Client: The target is the acyl carrier protein from Myxococcia.

Target sequence: MGSQGPDIDRTAFTEPISTERGTAMIARDELLNTFRRIASEVAEKEIPLPTETTPISDLGIDSLGMLEIVGSMEREFQIQIPDDQLVGISTVAQLVDLVQKRTDKVA

Starting minibinder: MSKKGKPSKRAIKRYKRLKRRPPELRRRIVRRMRFFIKMKEKEGKGNPFFDKYIPEFKEVIELLESD

Consultant: All structures and binding outcomes here are computed predictions, with no measurements behind them.

Client: The first mutant pairs Ile29Arg in binder helix 2 with Phe49His in helix 3. Ile29 rests on target Leu67 and Glu68, and Phe49 on target Ser57, Ile61, Asp62, Ser63 and Met66. Upgrade or downgrade?

Consultant: A large predicted downgrade. Arg29 keeps both contacts but nears the target's like-charged Arg75, while His49 shifts to hydrogen-bond with target Ser57 and Ser90. Either site may miss its hydrophobic side chain. The starting design remains the baseline.

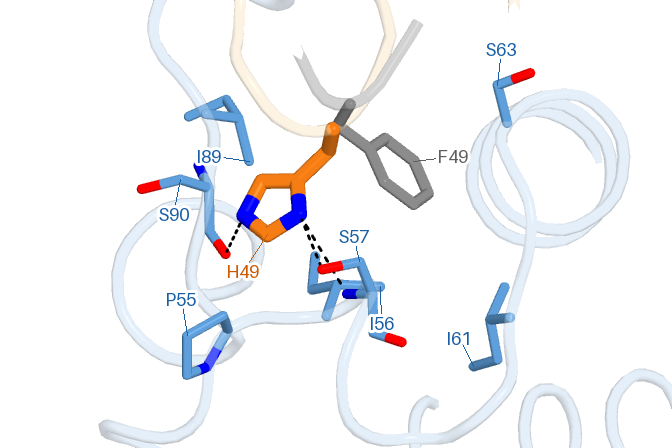
Phe49His near target Ser57 and Ser90, with the old side chain gray, the new one orange and target residues blue. Only one of the repeated predictions is pictured each time, with dashes for its possible hydrogen bonds; the description keeps to bonds found in a majority of the models.

Client: Arg28, in helix 2, touches target Gln80, salt-bridges Glu74 and hydrogen-bonds to the Ile81 backbone. Is Arg28Ser likely to reinforce the interaction?

Consultant: No, it likely stays as is. Serine only grazes target Glu74. Binder Arg32 also holds Glu74 and Ile81, which may cover the loss.

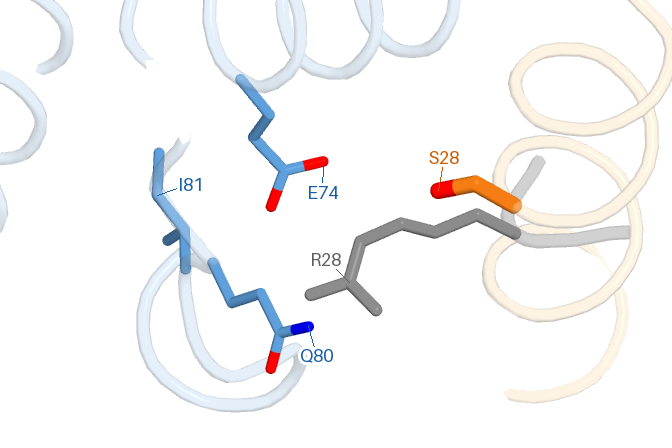
Arg28Ser beside target Glu74, Gln80 and Ile81.

Client: Does Phe49Leu, replacing the ring against target Ser57 and Met66, make the binder less effective?

Consultant: No, it is predicted to be about equally effective. Leucine only brushes the target around Ser57 and Ser63, so the ring seems dispensable.

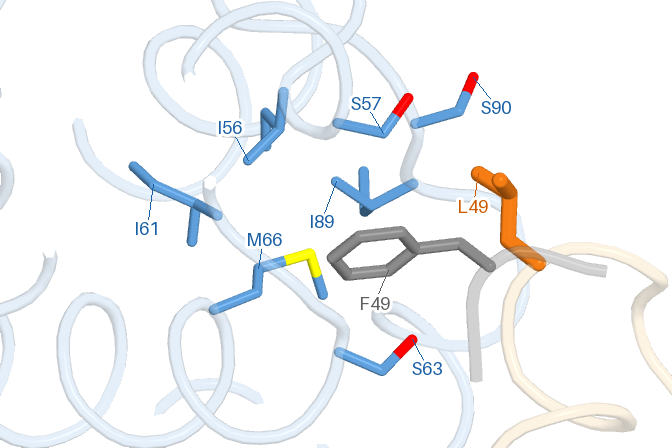
Phe49Leu near target Ser57, Ser63 and Met66.

Client: Ile29Phe changes the contact with target Leu67 and Glu68, and Lys45Phe a loop residue with no steady partner. Is the pair expected to increase affinity?

Consultant: No real change is expected. Phe29 keeps its contacts and adds target Leu64, while Phe45 stays unengaged. Position 29 apparently accepts a larger hydrophobic group.

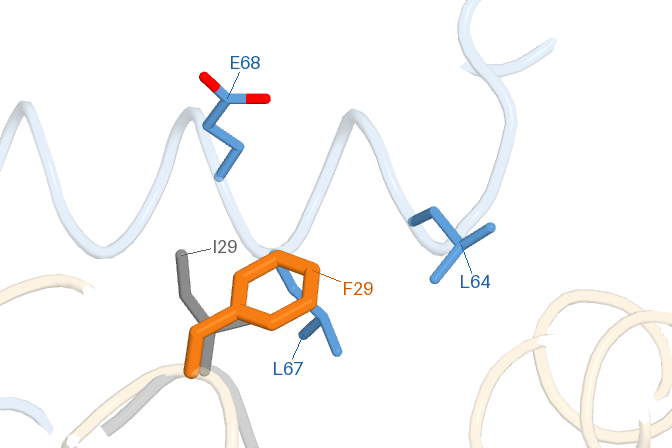
Ile29Phe beside target Leu64, Leu67 and Glu68.

Client: Ile29Lys alters that same site, together with Glu56Arg in helix 3, where the glutamate lies near the target's like-charged Asp62. Upgrade or downgrade?

Consultant: A predicted downgrade. Arg56 salt-bridges target Asp62, but Lys29 loses target Leu67, and binder Arg21 loses its bridge to target Glu68. Charge at position 29 probably costs more than the new pairing returns.

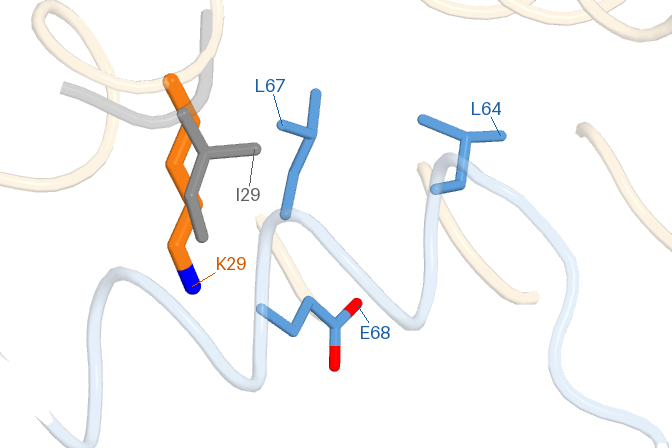
Ile29Lys beside target Leu64, Leu67 and Glu68.

Client: Arg14, in helix 1, bridges target Asp62 and Glu68 and touches Leu64. Leu25, in helix 2, lies on target Gly71 and Arg75. Are Arg14Phe and Leu25Val likely to reinforce the interaction?

Consultant: Yes, likely reinforced, and this becomes the baseline. Phe14 lies against target Asp62 and Leu64, binder Arg17 and Leu18 also reach Leu64, and Val25 skims target Arg75. Covering that hydrophobic leucine may outweigh the lost salt bridges, though this pair alone cannot assign credit.

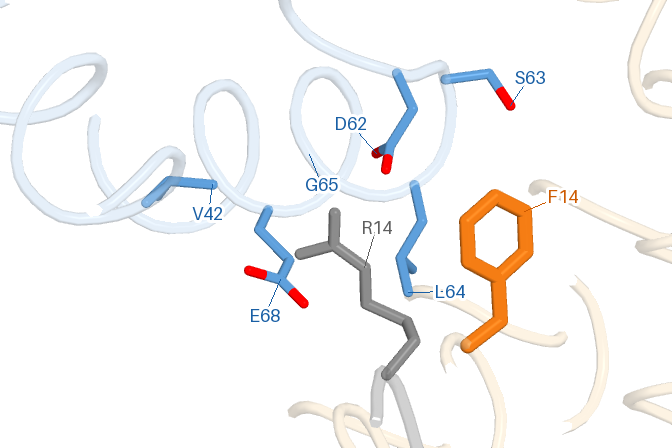
Arg14Phe near target Asp62, Leu64 and Glu68.

Client: Phe14Met replaces that ring, and Met33Lys a helix 2 residue grazing target Leu64 and Leu67. Is the binder less effective?

Consultant: Yes, less effective in the prediction. Met14 keeps the ring's partners, and Lys33 meets target Leu67. Losing the aromatic face or placing charge against leucine could be responsible.

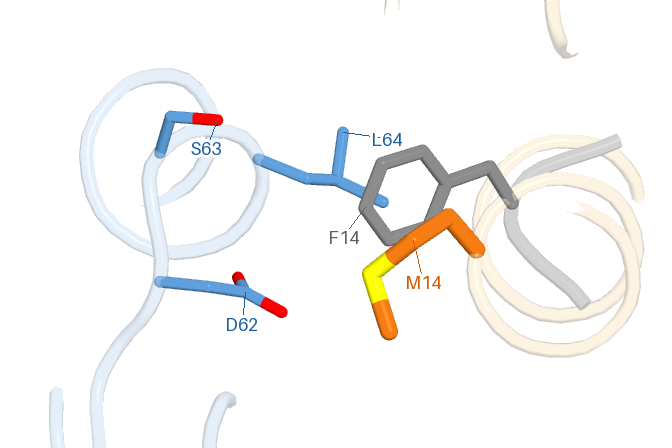
Phe14Met near target Asp62, Ser63 and Leu64.

Client: Arg32, in helix 2, touches target Leu67 and Leu86, bridges Glu74 and Asp83, and bonds to the Ile81 backbone. Phe50, in helix 3, sits on target Ser63, Met66 and Leu67. Should Arg32Gly with Phe50Trp increase affinity?

Consultant: Yes, an increase is expected, and both enter the baseline. Gly32 gives up nearly all contact. Trp50 keeps the old ring's partners and hydrogen-bonds to the target's Leu86 backbone. Its larger ring and NH group plausibly help, but neither replacement is isolated.

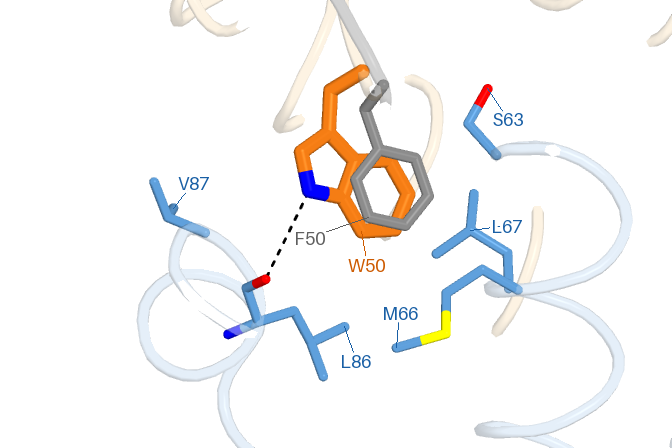
Phe50Trp among target Ser63, Met66, Leu67 and Leu86.

Client: Is Trp50Glu, on that same patch, an upgrade or a downgrade?

Consultant: A large predicted downgrade. Glutamate hardly reaches target Ser63, and binder Asn47 loses its bond to the target's Val87 backbone. A short, charged side chain seems poorly suited to this largely hydrophobic surface.

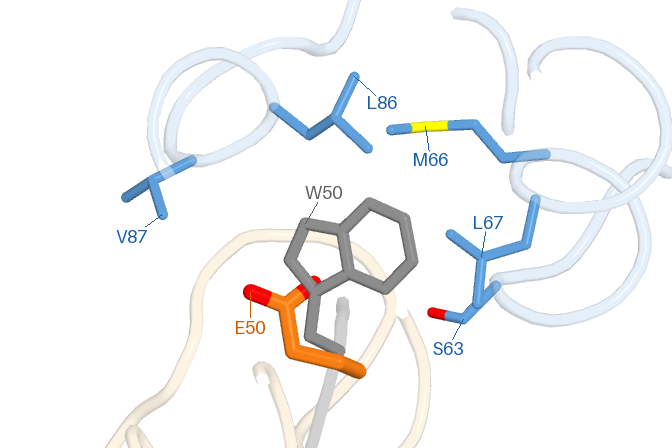
Trp50Glu among target Ser63, Met66, Leu67 and Val87.

Client: Loop residue Arg21 bridges target Glu41 and Glu68, while Phe49 touches target Ser57, Asp62, Ser63 and Met66. Are Arg21His and Phe49Tyr likely to reinforce binding?

Consultant: No, likely left as is. His21 hydrogen-bonds to target Glu68, and Tyr49 adds bonds to the target backbone at Ile61 and Asp62. These may offset the lost salt bridges.

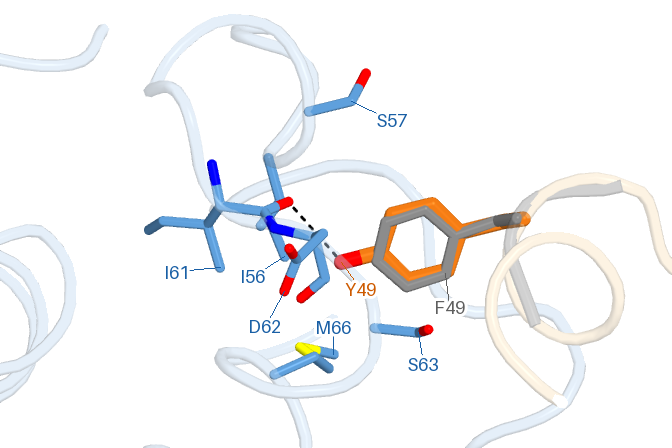
Phe49Tyr near target Ser57, Ile61 and Asp62.

Client: Lys13, in helix 1, bridges target Glu44, and Phe49 sits as before. Do Lys13Arg and Phe49His make the binder less effective?

Consultant: Yes, predicted binding is weaker. Arg13 has no steady partner, and His49 only skims target Ser63. Since leucine is tolerated at 49 with little contact, histidine's polarity is a suspect, though Arg13 may contribute.

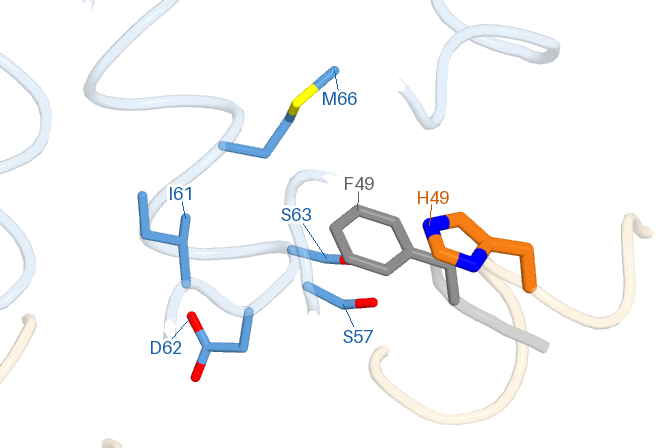
Phe49His near target Ser57, Ser63 and Met66.

Client: Val25 now rests on target Gly71 and Arg75. Is the reversal Val25Leu expected to increase affinity?

Consultant: No change is expected, so valine stays. Leucine touches the same residues. This suggests that the earlier gain comes mainly from Arg14Phe.

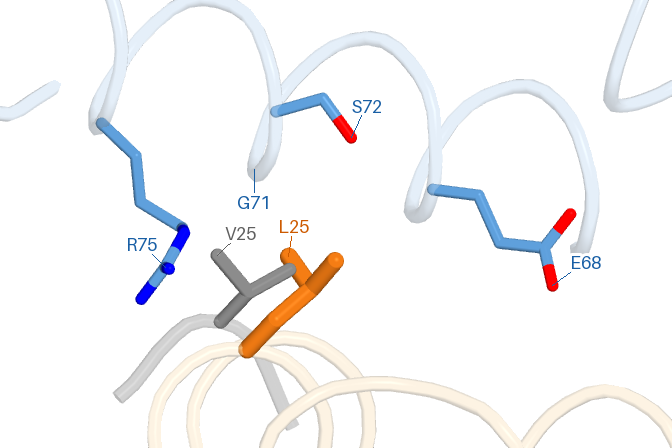
Val25Leu beside target Gly71 and Arg75.

Client: In helix 2, Glu24 bridges target Arg75, while Arg28 bridges target Glu74 and Asp83 and bonds to the Ile81 backbone. Is Glu24Trp with Arg28His an upgrade or a downgrade?

Consultant: A large predicted downgrade. Trp24 leans on target Arg75 and His28 hydrogen-bonds to target Glu74, but those salt bridges vanish. Arg28 may matter more now that binder Arg32 is gone, or the bulky tryptophan may be at fault.

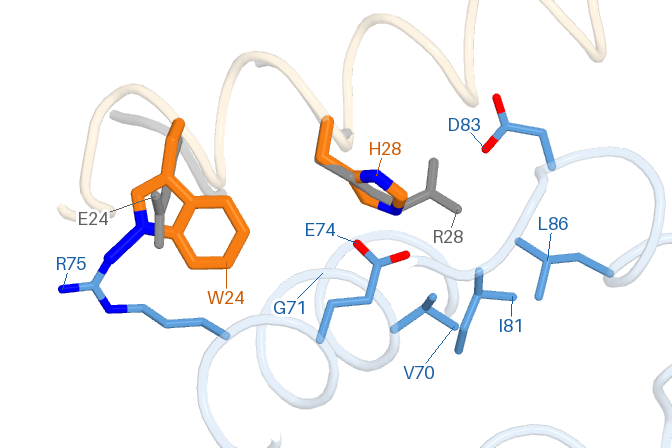
Arg28His and Glu24Trp near target Glu74, Arg75 and Asp83.

Client: Phe14 now covers target Leu64 and Glu68, and loop residue Pro22 touches target Arg75. Are Phe14Leu and Pro22Met likely to reinforce the interaction?

Consultant: No, likely undermined. Leu14 retains only target Leu64, which binder Arg10 stops touching, and Met22 still meets target Arg75. Reduced coverage or a floppier loop could explain it.

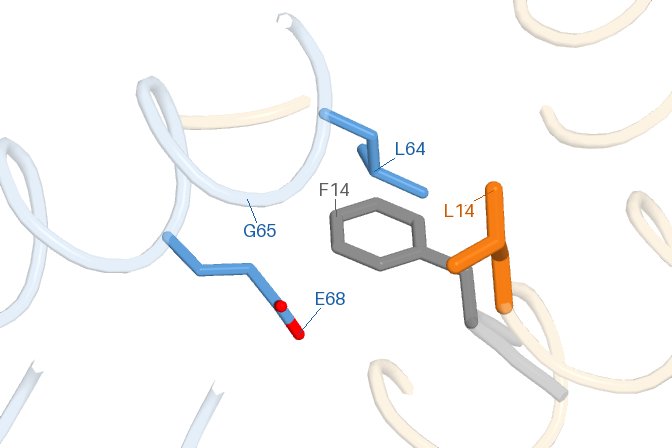
Phe14Leu near target Leu64, Gly65 and Glu68.

Client: Phe14Tyr changes the same ring, and Arg17Tyr a helix 1 residue bridging target Glu44 and Glu68. Is this mutant less effective?

Consultant: Yes, less effective as modelled. Tyr14 hydrogen-bonds to target Asp62 and Tyr17 to target Glu68, but Arg17's salt bridges go, as does binder Arg21's bridge to Glu68. This acidic patch probably prefers a positive partner.

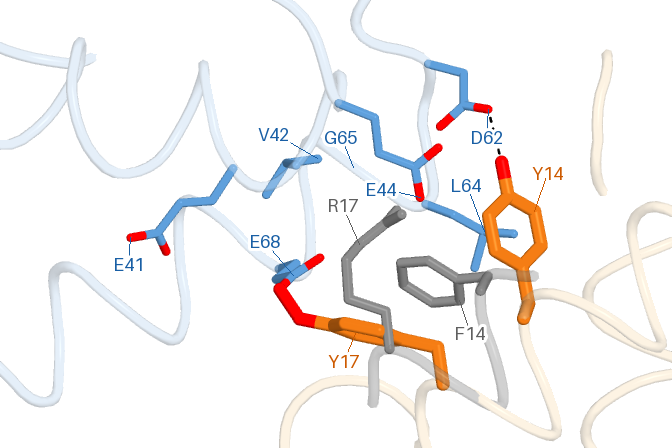
Arg17Tyr and Phe14Tyr near target Glu44, Asp62, Leu64 and Glu68.

Client: Tyr53, in helix 3, touches target Asp62. Is Tyr53Asn expected to increase affinity?

Consultant: Yes, an increase is expected, and it joins the baseline. Asn53 touches target Asp62 and Leu64 and hydrogen-bonds to both the backbone and side chain of Ser63. The compact amide likely reaches polar groups that the ring cannot engage.

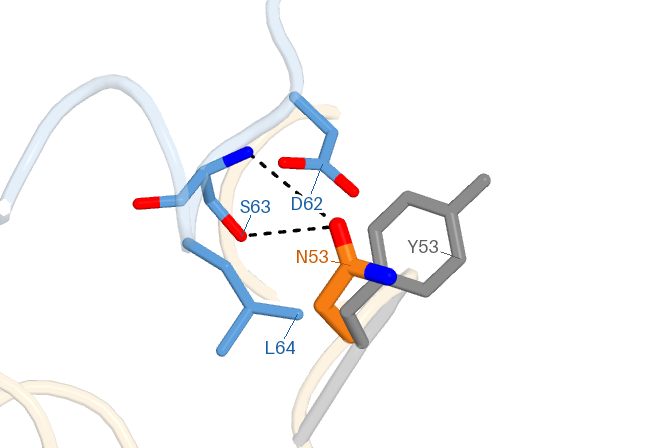
Tyr53Asn beside target Asp62, Ser63 and Leu64.

Client: Asn53Arg replaces that amide, and Met39Lys a helix 2 residue on target Val87. Upgrade or downgrade?

Consultant: Neither; a predicted sideways move. Lys39 still touches target Val87. Arg53 exchanges the bonds to target Ser63 for a salt bridge with Asp62, perhaps an even trade.

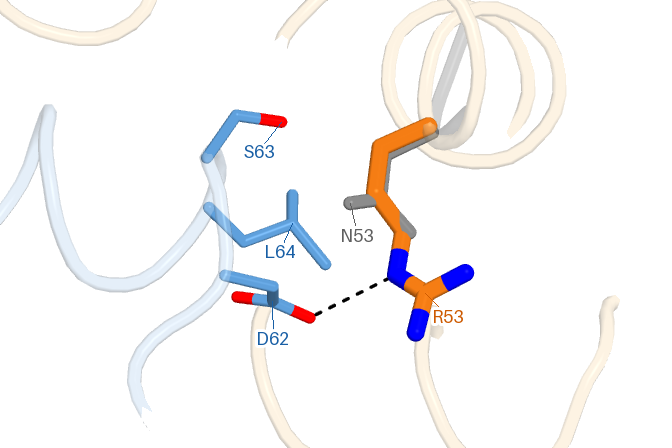
Asn53Arg beside target Asp62, Ser63 and Leu64.

Client: Lys13 pairs with target Glu44, and Glu24 with target Arg75. Are Lys13Val and Glu24Lys likely to reinforce binding?

Consultant: No, likely left as is. Neither new residue makes steady contact, so those two salt bridges appear to contribute little.

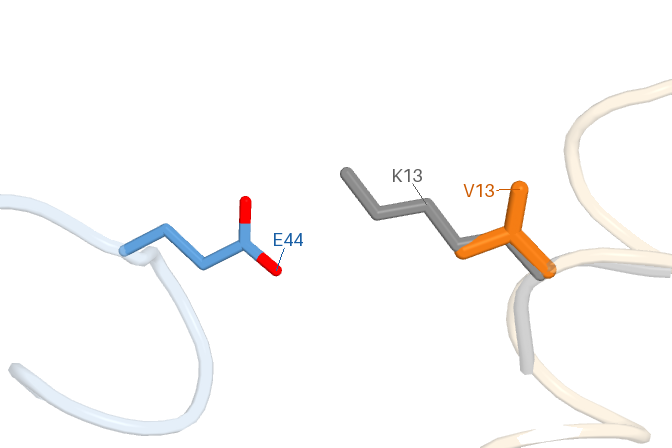
Lys13Val near target Glu44.

Client: Which design comes out best overall?

Consultant: The one carrying Arg14Phe, Leu25Val, Arg32Gly, Phe50Trp and Tyr53Asn. It is predicted to bind far better than the start, with a confidently modelled interface.

Its sequence: MSKKGKPSKRAIKFYKRLKRRPPEVRRRIVRGMRFFIKMKEKEGKGNPFWDKNIPEFKEVIELLESD

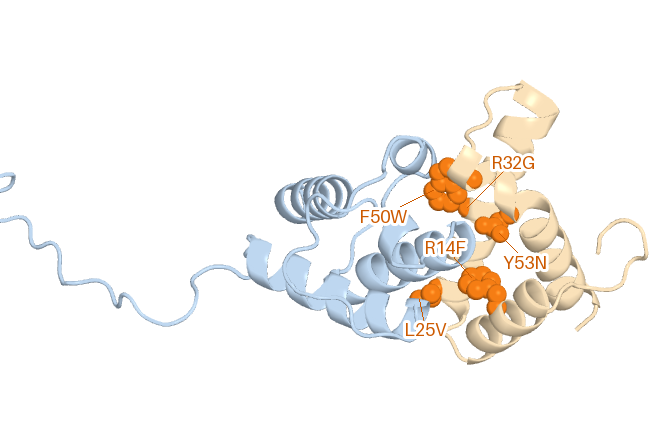
The final complex, with the target pale blue, the binder pale orange and side chains that differ from the start as orange spheres.

Client: What does this target want from a binder?

Consultant: The predictions favor hydrophobic cover over target Leu64, Met66 and Leu67, with phenylalanine at binder position 14, tryptophan at 50, and isoleucine or phenylalanine at 29. Trp50's backbone bond is absent from the final model, so its packing looks like the steadier contribution. Position 49 accepts phenylalanine, leucine or tyrosine. Binder Phe35 and Phe36 cover the area around target Val87, though no mutant tests them.

Around that core, they favor asparagine at 53 bonding to target Ser63, with arginine a possible alternative. They also favor arginines at 17 and 28 facing target Glu68, Glu74 and Asp83, while the salt bridges from binder positions 13 and 24 look optional.

The clearest thing to avoid is glutamate at 50. Positive charge at 29 or 33, histidine at 49, a nonaromatic residue at 14, tyrosine at 17, and Glu24Trp with Arg28His also look unfavorable, although that evidence comes entirely from paired replacements.